Scientist: How does a binder grip a helical surface where a few hydrophobic side chains lie among many charges of both signs? That is the problem posed by this GNAT family N-acetyltransferase from Alteribacter.

The target sequence is MTIRTFEEKDKTFILKLAARFGEFEHVGWRDPREMSEAQLRLSVESIDTNKDHLFVAEKDDGRLLGYLEVDVHTDFFTQKKQGYIAAIAVSRDGEGTGVGKRLIKKAESWARAEGYGELVLGAFAANERAIAFYKRLGFQMDTVTMVKELRGREQD

The starting minibinder, 66 residues long, is RRRRRRKFEFEGELFDVEADERIDEDGDWYYYEFEFEDGGILYSAVIVYFPNDDDDEIIIIRPLNR

Colleague: Every structure and binding effect here is computed, not measured. The binder lays its strands across target Glu37, Leu40 and Val44, while its loops reach target Lys11, Leu15 and Lys16.

Scientist: Is D26N/Y31I/D56S/I58V tolerated without loss of affinity?

Colleague: Yes, predicted affinity is about unchanged, so the parent sequence stays. The binder gives up salt bridges to target Lys11 and Lys16, and Ile31 only grazes target Val44. Binder Asp55 takes over the Lys16 bridge, which may compensate.

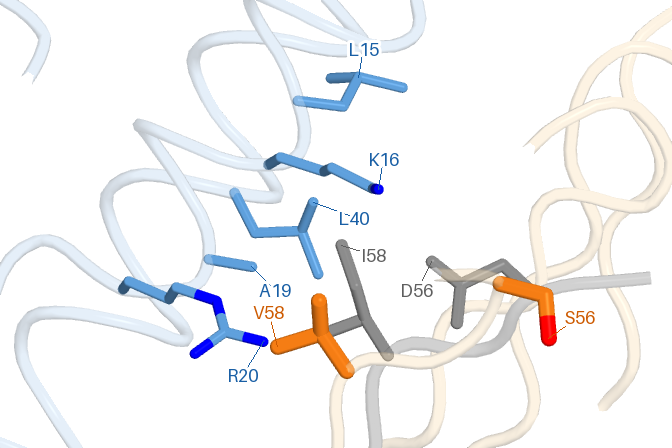
I58V and D56S near target Lys16, Ala19 and Arg20, with old side chains gray, new ones orange and target residues blue. Here and below, any dashes link polar atoms that lie close in one sampled model; only those that persist from model to model count as bonds in the text.

Scientist: Can D24R/D26E/R62E/P63S be regarded as beneficial?

Colleague: No, it is predicted to be detrimental and is dropped. The modelled pose is too uncertain to read contacts from. Repulsion is plausible, since the swaps reverse the binder charges that pair with target Lys11 and Glu37.

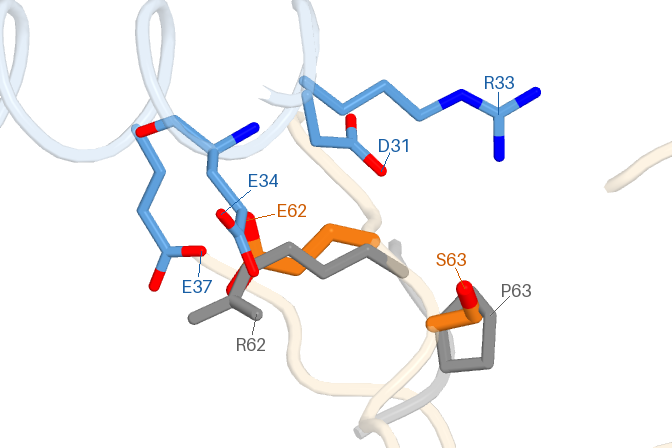
R62E and P63S near target Arg33, Glu34 and Glu37.

Scientist: Does D24Q/D26Q/V46T/D56E make this a weaker binder?

Colleague: Not weaker, just about equivalent in the prediction, and it is not kept. Both glutamines forfeit salt bridges to target Lys11. Binder Thr46, however, hydrogen-bonds to target Glu37, and binder Glu56 preserves the bridge to target Lys16.

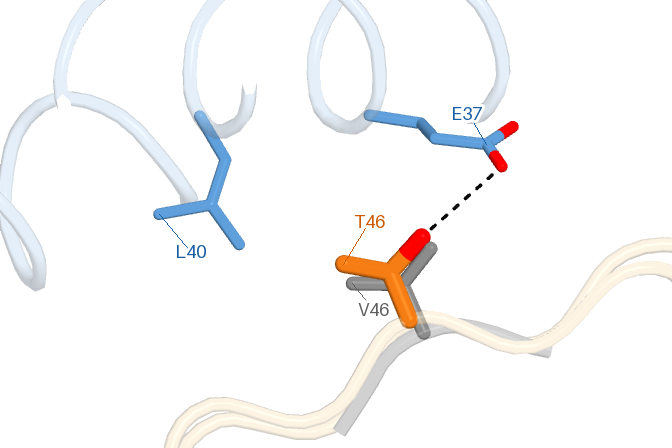
V46T beside target Glu37 and Leu40.

Scientist: If R22K were the only difference from the parent sequence, would binding remain the same?

Colleague: Yes, it is expected to stay much the same, so nothing is carried forward. Like arginine, lysine lays its carbon chain against target Val44 and pairs its charge with target Asp48.

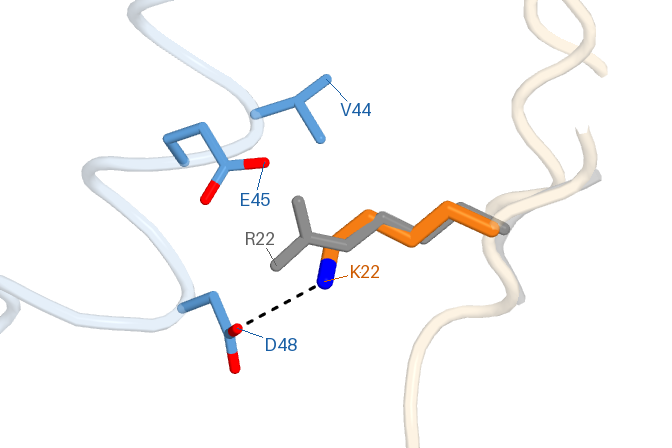
R22K beside target Val44 and Asp48.

Scientist: How does E25P/W29Y affect the thermodynamic favourability of binding?

Colleague: Computed favourability goes up, and this becomes the parent sequence. Binder Tyr29 covers target Lys11, Leu15 and Val44 just as tryptophan does, while Pro25 has no lasting contact. Binder Ile58 gains packing against target Leu40. Proline may stiffen the loop, but the two effects cannot be separated.

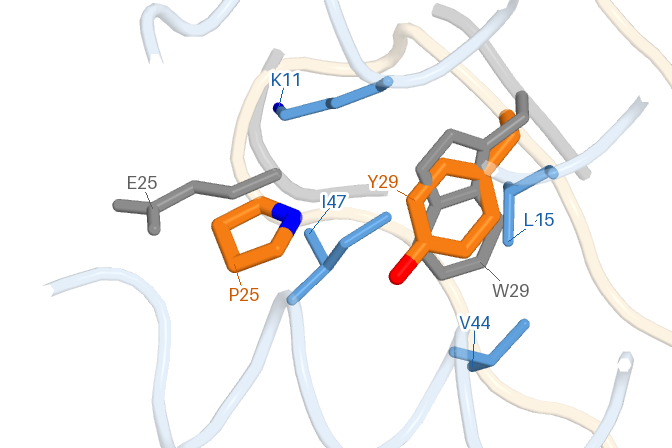
W29Y and E25P, with target Lys11, Leu15 and Val44.

Scientist: Is Y31M tolerated?

Colleague: Yes, and predicted affinity even improves, so it is kept. Tyrosine at this strand position rests on target Arg41 and Val44, whereas methionine retains only Val44. A flexible side chain may settle more easily here, though the contacts do not really explain the gain.

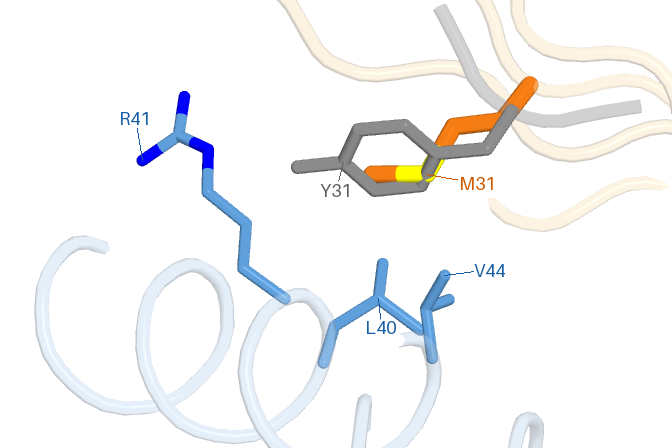
Y31M near target Leu40, Arg41 and Val44.

Scientist: Is D24I/D26G/E33D/S44L beneficial for engaging the target?

Colleague: No, it is predicted to be highly detrimental and is discarded. Both loop salt bridges to target Lys11 from positions 24 and 26 vanish, and binder Leu44 cannot replace serine's hydrogen bond to target Glu37. Binder Asp33 still pairs with target Arg41.

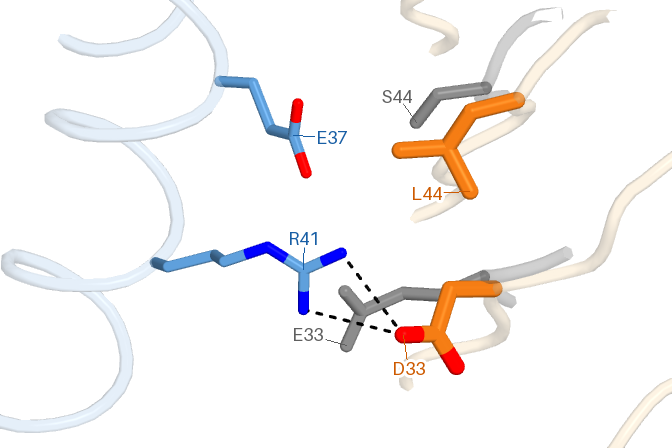
E33D and S44L near target Glu37 and Arg41.

Scientist: I was wondering whether R22K/D55G weakens binding.

Colleague: The modelled binding is about equivalent, and the parent sequence stands. Binder Lys22 again maintains the contacts with target Val44 and Asp48, and neither residue at loop position 55 holds on to the target.

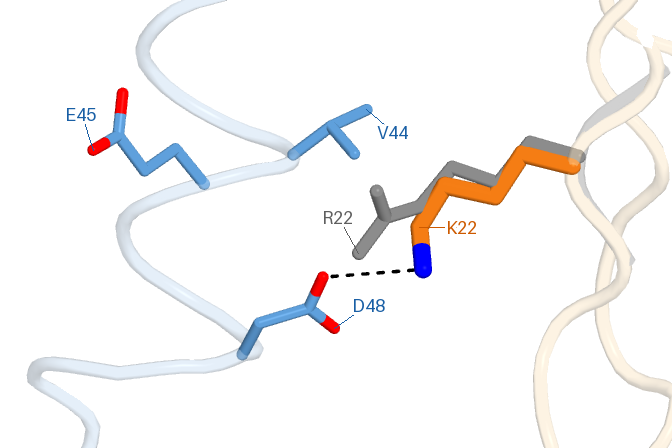
R22K with target Val44, Glu45 and Asp48.

Scientist: With D24T as the only difference, would binding remain the same?

Colleague: No, it is expected to decrease sharply, so Asp24 stays. This binder aspartate packs and forms a salt bridge with target Lys11, while threonine merely brushes target Asp48. Binder Phe50 and Asp53 also lose target Lys16. Since glutamine is tolerated here in an earlier combination, charge may not be the whole story. Threonine, branched near the backbone like isoleucine, may also distort the loop.

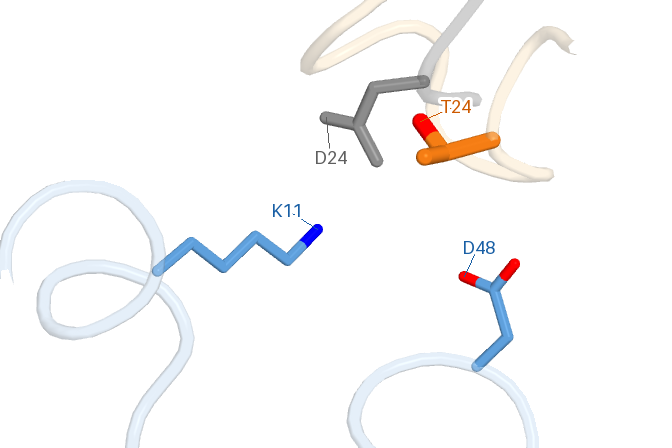
D24T with target Lys11 and Asp48.

Scientist: What does D20T/R22K/D26N/R62Y do to the favourability of binding?

Colleague: It rises in the prediction, and all four swaps enter the parent sequence. Binder Asn26 trades a salt bridge with target Lys11 for a hydrogen bond to target Glu8, removing a like-charge pairing. Binder Tyr62 replaces the bridge to target Glu37 with packing along Arg33, Glu34 and Glu37. Binder Thr20 makes no stable contact and Lys22 mimics arginine, but no single swap can be credited.

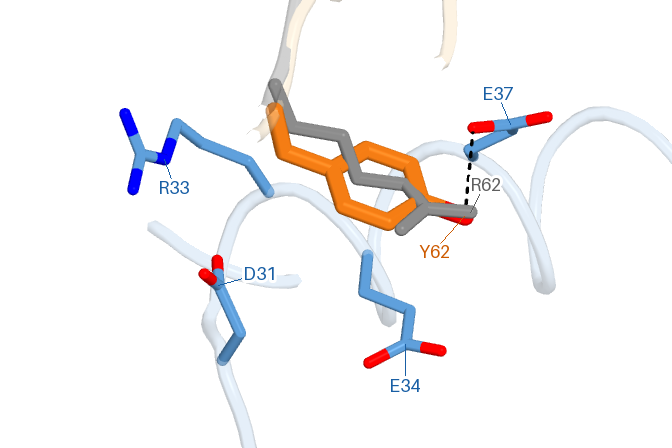
R62Y beside target Arg33, Glu34 and Glu37.

Scientist: Is E33M/V48A/I60T/Y62T tolerated without loss of affinity?

Colleague: No, predicted affinity falls steeply, with no reliable pose, and the variant is set aside. It removes the acid that pairs with target Arg41 and trims three nonpolar or aromatic strand residues, plausibly leaving the helix around target Glu37 poorly covered.

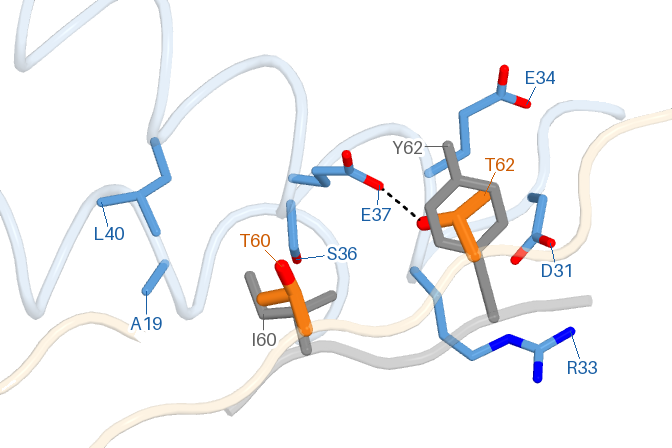
Y62T and I60T near target Ala19, Arg33, Ser36 and Glu37.

Scientist: Can D28N/Y29W/F50M/D56V be considered beneficial?

Colleague: No, it is computed to be very detrimental and is not retained. Binder Trp29 shifts from target Lys11 and Leu15 toward Asp48, and binder Met50 loses phenylalanine's hold on target Leu15 and Lys16. Salt bridges from binder positions 24, 28 and 56 also go. Tryptophan reaches Leu15 in the starting design, so its shift probably depends on the other swaps.

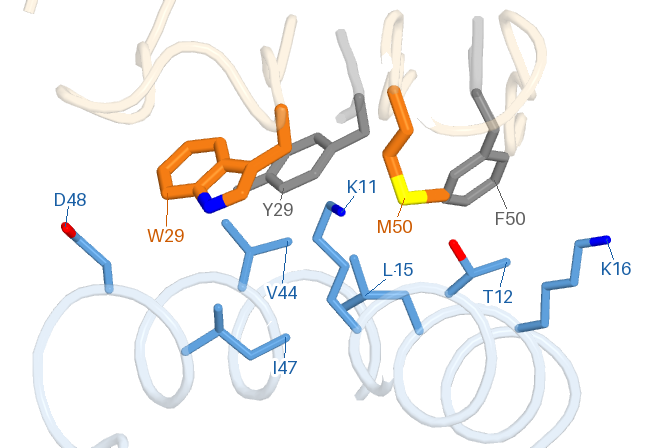
Y29W and F50M near target Lys11, Leu15, Lys16 and Val44.

Scientist: Might V46R make this a weaker binder?

Colleague: Yes, it is predicted to be weaker, so valine remains. Arginine keeps the packing on target Glu37 and Leu40 and adds a salt bridge to Glu37. Yet binder Ser44 loses its hydrogen bond to that glutamate, and binder Tyr29 leaves target Val44. With the compact threonine tolerated earlier, crowding seems a likely cause.

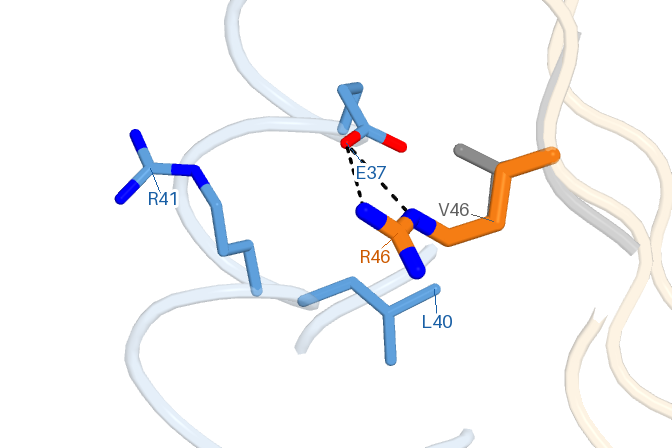
V46R beside target Glu37, Leu40 and Arg41.

Scientist: If D28A/E33Q/Y62E/P63S were the only difference, would binding hold steady?

Colleague: No, modelled binding decreases greatly, and the variant is rejected. Binder Ala28 and Gln33 lose the salt bridges to target Lys11 and Arg41. Binder Glu62 sits among target Asp31, Glu34 and Glu37, where repulsion probably outweighs its new hydrogen bond to the Glu34 backbone.

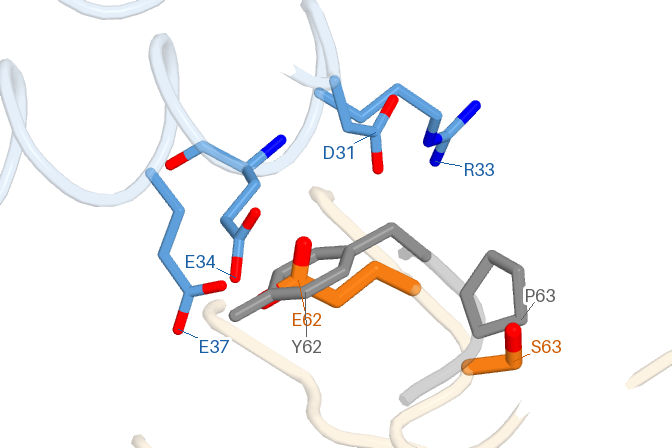
Y62E and P63S near target Asp31, Glu34 and Glu37.

Scientist: How is the favourability of binding affected by D55G?

Colleague: It is essentially unaffected in the prediction, and the parent sequence is unchanged. Neither aspartate nor glycine engages the target consistently from this loop position.

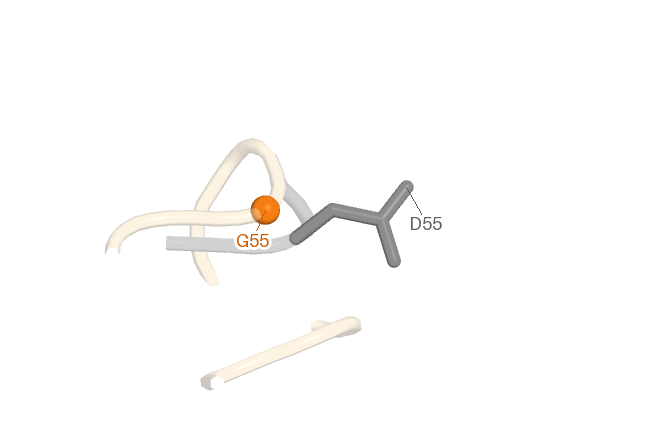
D55G, with no target residue close enough to be drawn.

Scientist: Is R6I/D55G/E57P/Y62R tolerated?

Colleague: Yes, and expected affinity improves, making it the parent sequence. Binder Arg62 restores the salt bridge to target Glu37. Binder Ile58 gains packing on target Leu15 and Leu40, although Asp56 loses its bridge to target Lys16. Binder Ile6 and Pro57 have no lasting contact, and Gly55 hardly any. Proline could reshape the loop leading into Ile58, so this does not establish that arginine beats tyrosine.

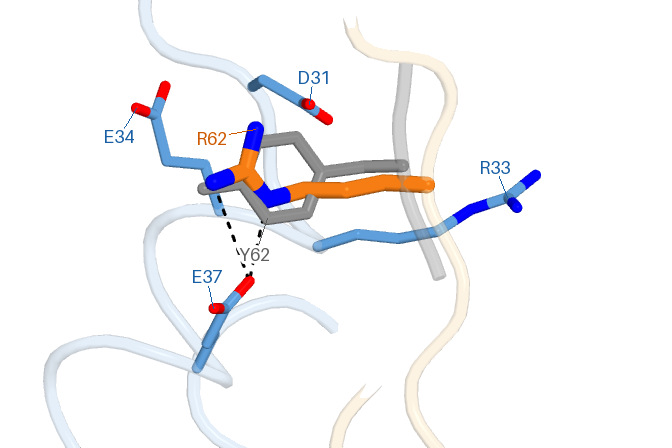
Y62R beside target Arg33, Glu34 and Glu37.

Scientist: Does K22R/Y29F/F50T/I58Y benefit engagement of the target?

Colleague: No, the predicted effect is strongly detrimental, and it is dropped. Binder Thr50 keeps only target Thr12, giving up Leu15 and Lys16, and binder Tyr58 loses target Leu40. Binder Phe29 still packs, while Arg22 switches from target Asp48 to Glu45. Poorer hydrophobic coverage is a reasonable suspect.

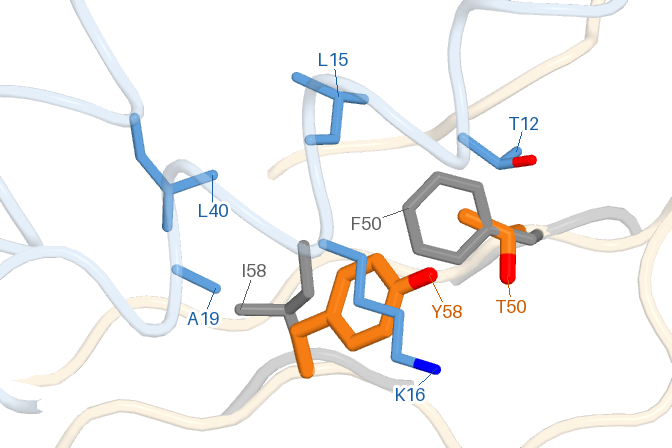
I58Y and F50T near target Thr12, Leu15, Lys16, Ala19 and Leu40.

Scientist: Which design comes out best overall?

Colleague: The one reached with R6I/D55G/E57P/Y62R, which is predicted to bind far better than the start, with a confidently modelled interface.

Its sequence is RRRRRIKFEFEGELFDVEATEKIDPNGDYYMYEFEFEDGGILYSAVIVYFPNDDGDPIIIIRPLNR

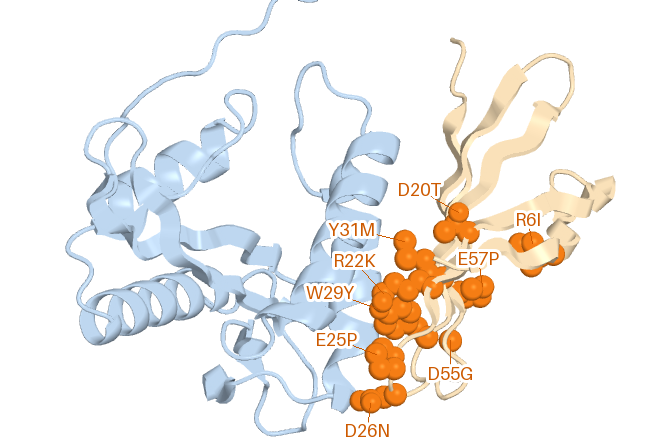
The final complex, with the target pale blue, the binder pale orange and side chains that differ from the start as orange spheres.

Scientist: So what does this target want from a binder?

Colleague: The predictions favor hydrophobic coverage of target Leu15, Ala19, Leu40 and Val44, supplied by binder Tyr29, Val48, Phe50, Ile58 and Ile60. They also prefer methionine to tyrosine at binder position 31 and a compact residue at 46.

Around that core, they favor binder Asp24 and Asp28 at target Lys11, Asp53 at Lys16, Glu33 at Arg41, and a neutral Asn26 at Glu8. Lysine or arginine suits binder position 22, near target Asp48, and arginine or tyrosine suits 62, near target Glu37.

They argue most directly against binder Thr24 and Arg46, each tested alone. Combined swaps also warn against an acid at 62, losing the ring at 50, or trimming the packing residues on the strands. An extra salt bridge may not pay if it displaces neighbouring contacts.